# Editing a minibinder against a cyanobacterial nucleotidyltransferase

The target is a nucleotidyltransferase family protein from cf. Phormidesmis sp. LEGE 11477.

Target sequence: MIHQPTSQSDQSHQLARSLDRQFVLDRIQANSNTLQTFNIQSLELFGSVARDEAALSSDLDFLVEFKGPATLRGYMGLKSFLEDLFGCSVDLVSRKKLKPIIRDSVLKEAIRVA

Starting minibinder: SNLMNSLIDDIDNLIVKQVALLVDKYSEKEIVKMLLKKIRELVREYGISASGIPFKVVADFIKEQIEADRQ

Modelled complex:
């Protein structure tokens, strides 16, 4: 019977430290070496977390552009890495595939994190 | 996991091989529909949850393969 059945006691102590924008930025920077292995041209945060409007159960939304052709393995690998890193669902959207109807609003709020 | 990586490899191989066989005979929409059906069956055979597979993204990879084969 263990007191900390989830990830970290640090996370259970910090009720206000859910998925705010600065936490995401700091976490990505702390893992920049691993992130570089995914051959990313850019990674941007958007959606409710980028707007600092996230609920505790919010998904994370990222835009990605790869330096070379996107591959299914590269996509799934990056998605899984980010999900493990933040402990929540990650929506990973190709920057090149943004639908025109939402492109302006998404890019206005997007914040480059890598 | 080794199982997910094997599934992804099998999906990639399926797309390359089937598009090559179908590209001269069927429209893009038909090929995407046919291959997504086969891929859902493959995912089921692996026992992996369909909710973990981004089928919209898989469809994009199918379309890219079709475009490449037609060029």
């Amino acid at each position: 019977m263990i007191h900390q059945p989830t990830s970290q006691s640090d996370q259970s102590h910090q009720l206000a430290r859910s998925l705010d924008r600065q936490f995401v930025l700091d976490r990505i920077q702390a893992n920049s070496n691993t992130l570089q292995t995914f051959n990313i041209q850019s990674l941007e945060l958007f959606g409710s977390v980028a707007r600092d409007e996230a609920a505790l159960s919010s998904d994370l939304d990222f835009l990605v552009e790869f330096k070379g052709p996107a591959t299914l393995r590269g996509y799934m690998g990056l998605k899984s890495f980010l999900e493990d890193l933040f402990g929540c669902s990650v929506d990973l959207v190709s920057r090149k595939k943004l639908k025109p109807i939402i492109r302006d609003s998404v890019l206005k709020e997007a914040i480059r994190v890598a | 996991s080794n199982l997910m990586n094997s599934l992804i490899d099998d999906i990639d191989n399926l797309i390359v091989k089937q598009v090559a066989l179908l590209v001269d005979k069927y429209s893009e929409k038909e090929i995407v529909k046919m291959l997504l059906k086969k891929i859902r069956e493959l995912v089921r055979e692996y026992g992996i949850s369909a909710s973990g597979i981004p089928f919209k993204v898989v469809a994009d990879f199918i379309k890219e393969q079709i475009e490449a084969d037609r060029q």

Every structure and binding outcome here comes from computation rather than experiment.

## Around the target's L72, R73 and Y75

The first mutant is I8R/E64K. The binder's I8, in helix 1, rests against the target's L72, R73 and M76, while E64, in helix 3, forms a salt bridge with the target's K97. This mutant should bind far less avidly than the parent sequence, for now the starting design. No reliable complex emerges, perhaps because both edits put positive charge beside positive target residues.

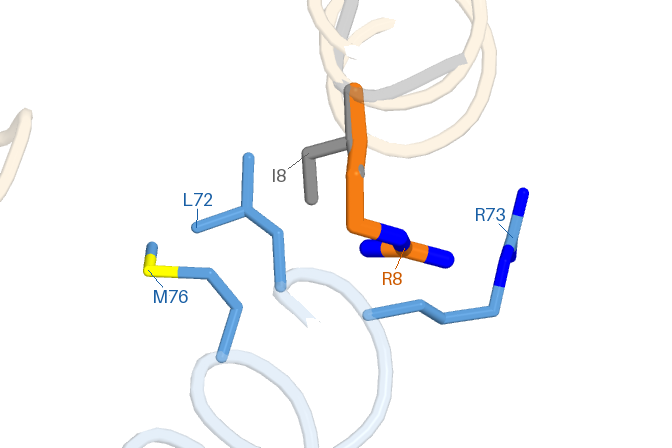
I8R overlaid on the parent's pose near target L72, R73 and M76, with the old side chain gray, the new one orange and target residues blue. Here and below, any dashes link polar atoms that lie close in one sampled model; some don't hold up in repeat predictions, and the text doesn't count them.

D9E/I11F changes two helix 1 residues: D9, which pairs with the target's R73, and I11, which touches its L72. Engineered into the parent sequence, these edits sharply loosen predicted binding. The binder's placement becomes uncertain; a longer acid or a bulky ring may fit poorly here.

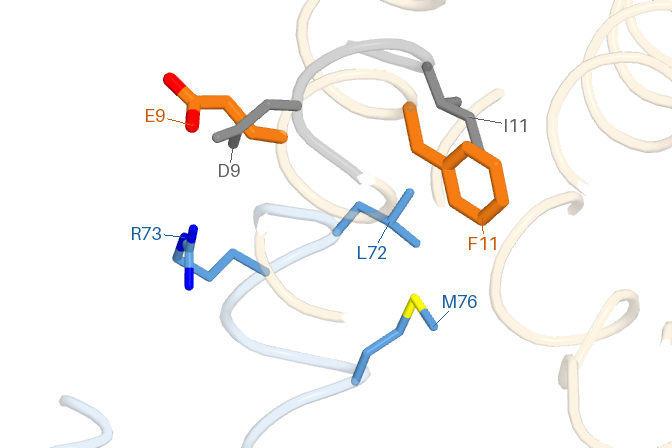
D9E and I11F beside target L72, R73 and M76.

Next is P54V/V57Y. The binder's loop residue P54 lies against the target's Y75 and M76, and V57, in helix 3, also meets Y75. I'd call this a heavy loser for predicted binding. It has no convincing pose, and either losing proline's rigidity or crowding Y75 could be responsible.

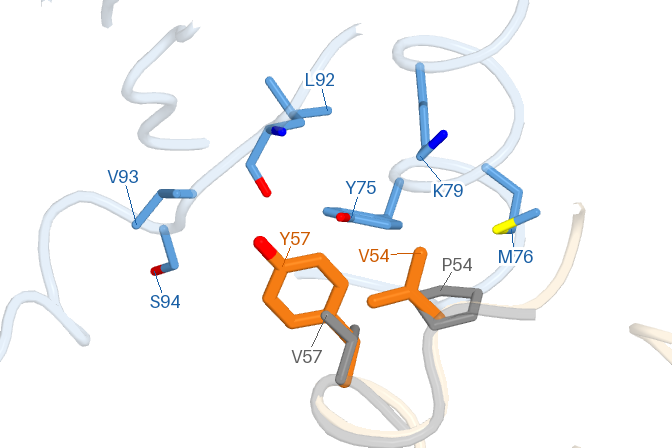
P54V and V57Y overlaid on the parent's pose near target Y75, M76 and S94.

N5Y/I8R replaces two helix 1 residues that lean on the target's R73, with I8 also covering L72 and M76. Where these edits are made, predicted affinity is roughly preserved, and the parent sequence stays. Y5 finds no lasting partner, but R8 still reaches L72 and M76, probably through its hydrocarbon stem. The binder's D12 gains contacts with target T71 and L72, while the E64 salt bridge disappears. Since arginine can be tolerated at position 8, E64K looks the likelier problem in the first mutant.

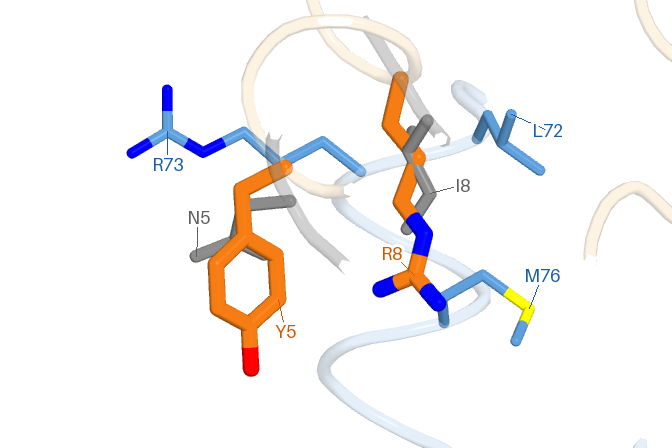
N5Y and I8R beside target L72, R73 and M76.

## The binder's loop and its flanking helices

K38L/A50E alters helix 2 and the following loop, where neither original residue keeps in contact with the target. The mutant should bind much less avidly than the parent sequence. It cannot be placed with confidence, a result the contacts don't explain.

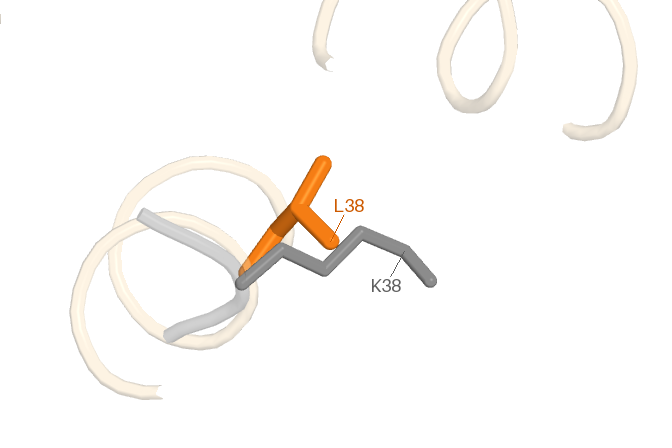
K38L overlaid on the parent's pose, with no target residue near enough to draw.

In P54W/V58I, the binder's P54 starts out against target Y75 and M76, and V58 only grazes L72. These edits are predicted to loosen binding severely, and no dependable pose remains. Both mutants lacking P54 fare badly, hinting that the loop needs its proline, though each carries a second edit.

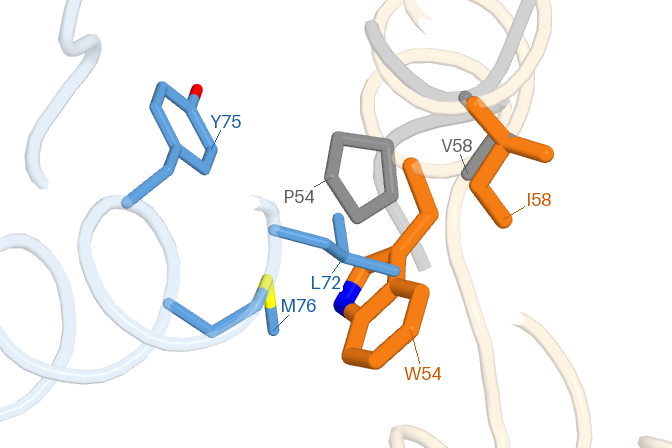
P54W and V58I overlaid on the parent's pose near target L72, Y75 and M76.

G52L/F61M swaps a loop glycine that brushes the target's M76 and a helix 3 phenylalanine that covers its A70, T71 and L72. I'd call it a loser for predicted binding, by a wide margin. The complex is unresolved. Glycine may permit a turn that leucine resists, or flexible methionine may fill the ring's place poorly.

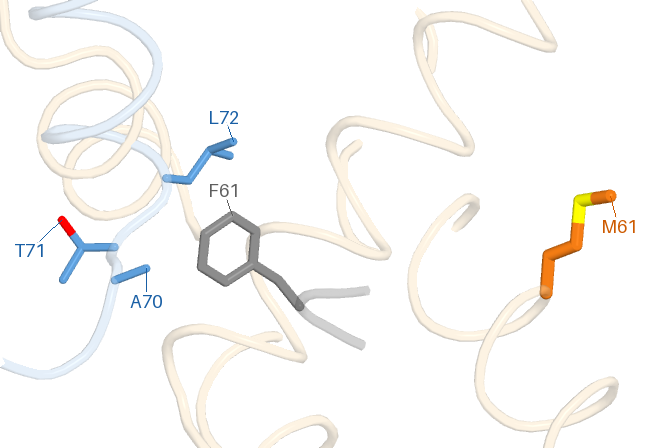
F61M overlaid on the parent's pose near target A70, T71 and L72.

## Position 64, between the target's A70 and K97

I11M/E64K edits the binder residues that touch target L72 and pair with K97, respectively. With these edits, predicted affinity plunges, and the binder finds no settled position. This is the second such result with E64K, consistent with repulsion from K97, although I11M may contribute.

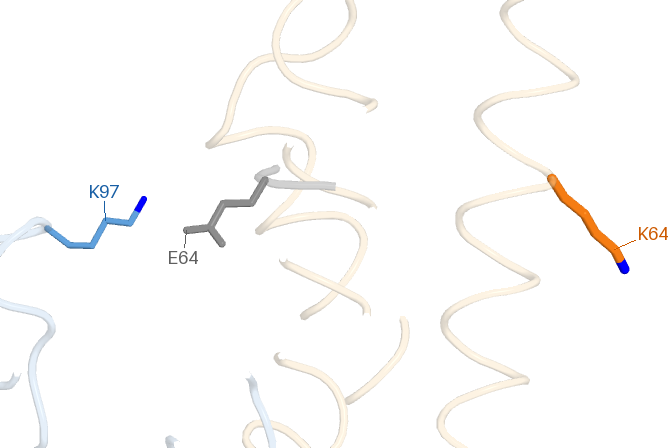
E64K overlaid on the parent's pose near target K97.

F61I/E64Y replaces the ring over target A70, T71 and L72 along with the acid facing K97. This mutant should bind far more avidly than the parent sequence, and it becomes the new parent. I61 keeps all three contacts, while Y64 lies against target A70, K96 and K97 and hydrogen bonds to S94. The binder's D12 also settles onto T71 and L72, bonding to the L72 backbone. The smaller isoleucine may let the helices seat better, but either edit could account for the gain.

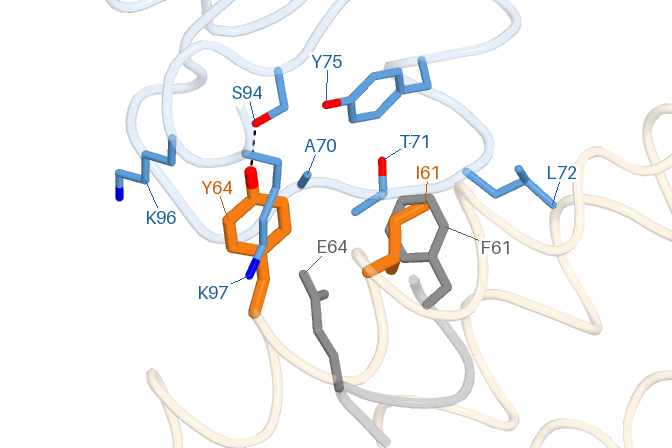
F61I and E64Y among target A70, T71, L72, S94, K96 and K97.

V43T/Y64E changes a helix 2 valine with no steady target partner and removes the new tyrosine from target A70, S94, K96 and K97. Engineered into the parent sequence, the pair tightens predicted binding, and both edits carry forward. T43 stays off the interface, while the restored E64 now hydrogen bonds to the target's S94 and A70 backbone, for which a carboxylate is well suited. Their separate shares are unknown, but the tyrosine is evidently dispensable, which points to F61I as a lasting source of improvement.

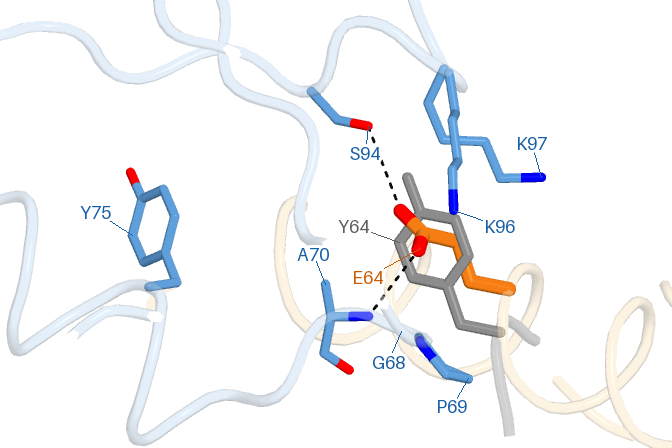
Y64E near target A70, S94, K96 and K97.

## Helix 1 and the start of the target's L72 helix

I11V/D12Q comes next. The binder's I11 touches target L72, and D12 sits against T71 and L72 while hydrogen bonding to the backbone of L72 and R73. I'd call this a major loser for predicted binding. V11 and Q12 both still reach L72, but Q12 gives up T71 and the R73 bond. Elsewhere, the binder's M4 meets target M76, and its E67 loses a salt bridge to K97. Aspartate is good at capping the exposed backbone NH groups at a helix's start, so neutral glutamine may be a poor substitute; the shorter valine may also cost something.

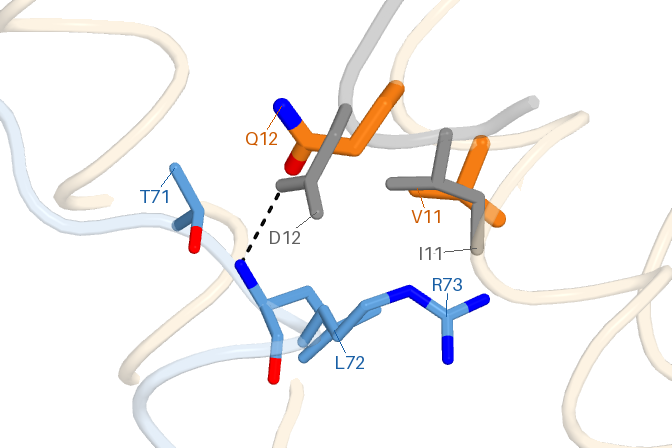
I11V and D12Q beside target T71, L72 and R73.

In N5Q/G52L, the binder's N5 holds target R73 through side-chain and backbone hydrogen bonds, and G52 just skims M76. Where these edits are made, expected affinity falls steeply. No trustworthy pose appears, as with the earlier G52L mutant.

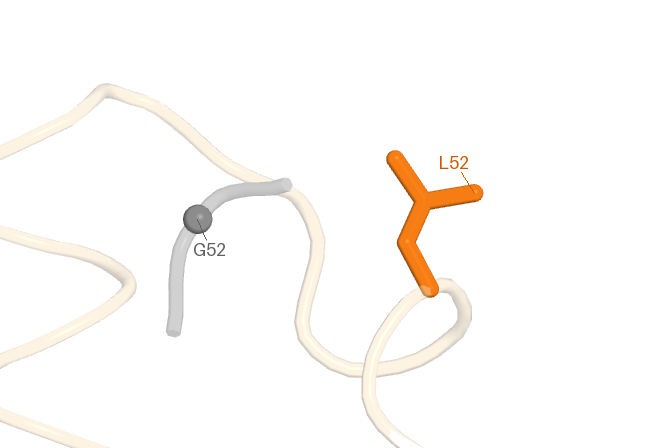
G52L overlaid on the parent's pose, with no target residue within drawing range.

N5Q/S49P again edits the asparagine bonded to target R73, this time with a loop serine that has no regular target contact. It should bind about as the parent sequence does, and is not kept. Q5 touches R73 without the hydrogen bonds, P49 stays clear of the target, and the binder's E64 picks up contact with K97. N5Q thus seems tolerable, making G52L the main suspect in the previous mutant.

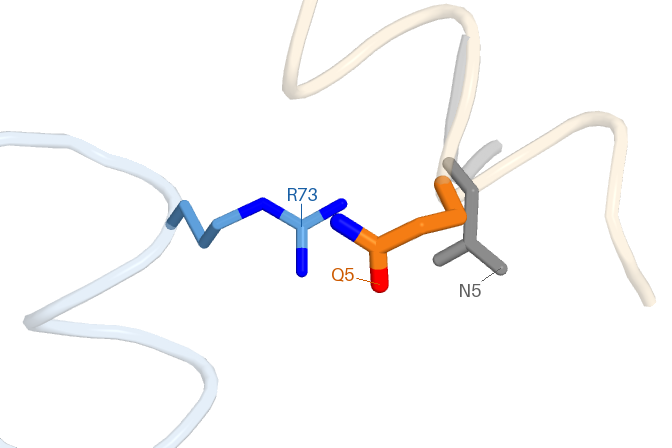
N5Q beside target R73.

## Helix 3 and the target's lysines

K56F/A68N replaces the binder's K56, which sits near the like-charged target K99, and its A68, which lightly touches target P69. These edits greatly loosen modelled binding. Neither new residue holds a target contact, and the binder shifts position. Removing a possible repulsion is evidently not enough, and the contacts leave the cause unclear.

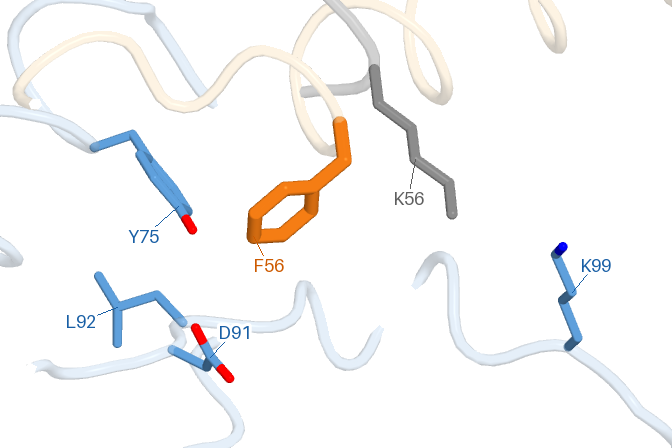
K56F near target Y75, D91, L92 and K99.

I8L/E64H alters the isoleucine against target L72, R73 and M76 and the glutamate bonded to A70 and S94. I'd expect it to be a big loser for binding. L8 retains all three neighbors, but H64 loses both hydrogen bonds and merely grazes target K96. The pose moves, breaking the binder's N5 backbone bond to R73 and its E67 salt bridge to K97. Histidine looks the likelier cause, though leucine's different branching could also nudge helix 1.

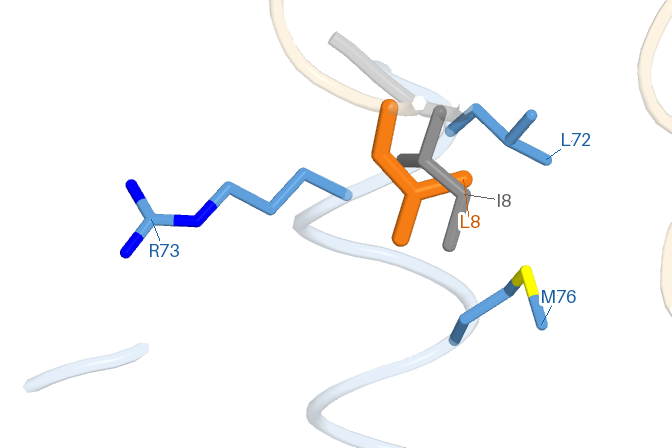
I8L beside target L72, R73 and M76.

K63Q/E67K edits two binder residues facing the target's K97: K63 makes glancing contact and E67 forms a salt bridge. With this pair, predicted affinity is about preserved, and the parent sequence stands. Q63 gains a hydrogen bond to K97, while K67 brings a like charge close to it. The effects may cancel, or this salt bridge may matter little.

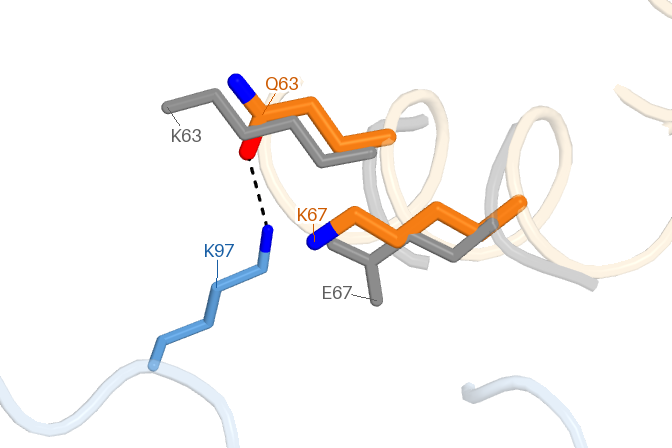
K63Q and E67K beside target K97.

K56D/E64D reverses the binder's charge near target K99 and shortens the acid bonded to A70 and S94. The mutant should bind much as the parent sequence does, so it is not carried forward. D56 has no stable partner. D64 keeps the A70 backbone bond and trades S94 for contact with target P69 and salt bridges to K96 and K97, while the binder's E67 loses its own bridge. Either acid seems able to serve here.

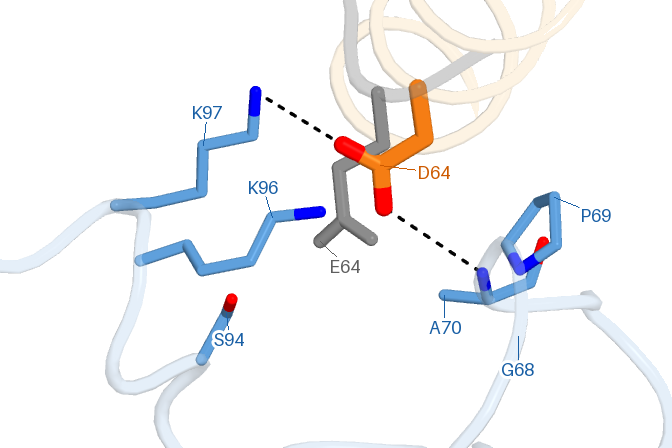
E64D among target P69, A70, S94, K96 and K97.

K56Y/K63W puts aromatic rings in place of the binder's lysines near target K99 and K97. Engineered into the parent sequence, these edits drastically loosen predicted binding. No credible pose results, suggesting that large rings suit these two positions poorly, though either could be the cause.

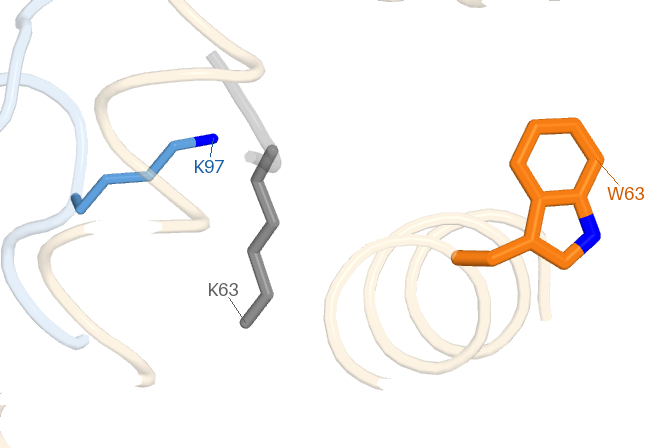
K63W overlaid on the parent's pose near target K97.

## What this target wants

The best design is the starting sequence plus V43T/F61I. It has a confidently modelled interface and is predicted to bind far better than the start.

Final minibinder: SNLMNSLIDDIDNLIVKQVALLVDKYSEKEIVKMLLKKIRELTREYGISASGIPFKVVADIIKEQIEADRQ

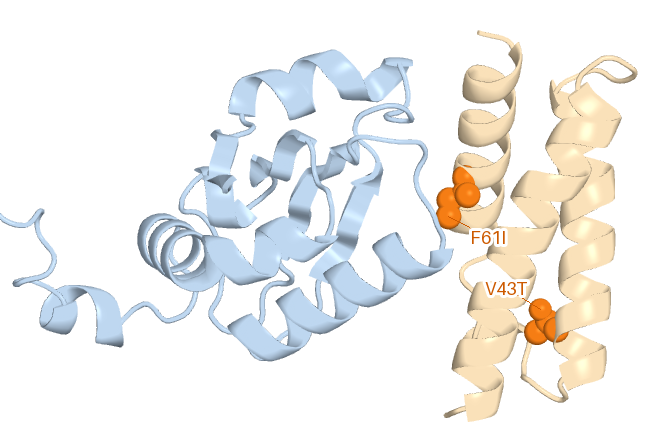
The final complex, with the target pale blue, the binder pale orange and side chains that differ from the start shown as orange spheres.

The predictions favor compact hydrophobic side chains around the target's L72, Y75 and M76, supplied by the binder's I8, I11, P54, V57, V58 and I61. Isoleucine appears preferable to phenylalanine at position 61, although that edit is never tested alone.

Around this core, they favor acids: the binder's D9 pairs with target R73, D12 caps the backbone of L72 and R73, and glutamate or aspartate at position 64 bonds to the A70 backbone. Tyrosine at 64 also appears in an improved design, and positions 5 and 67 seem more forgiving.

The predictions argue against lysine or histidine at binder position 64, replacing G52, P54, I11 or D12, and aromatic rings at 56, 57 or 63. Each warning rests on paired edits, so it marks a suspect rather than a proven cause.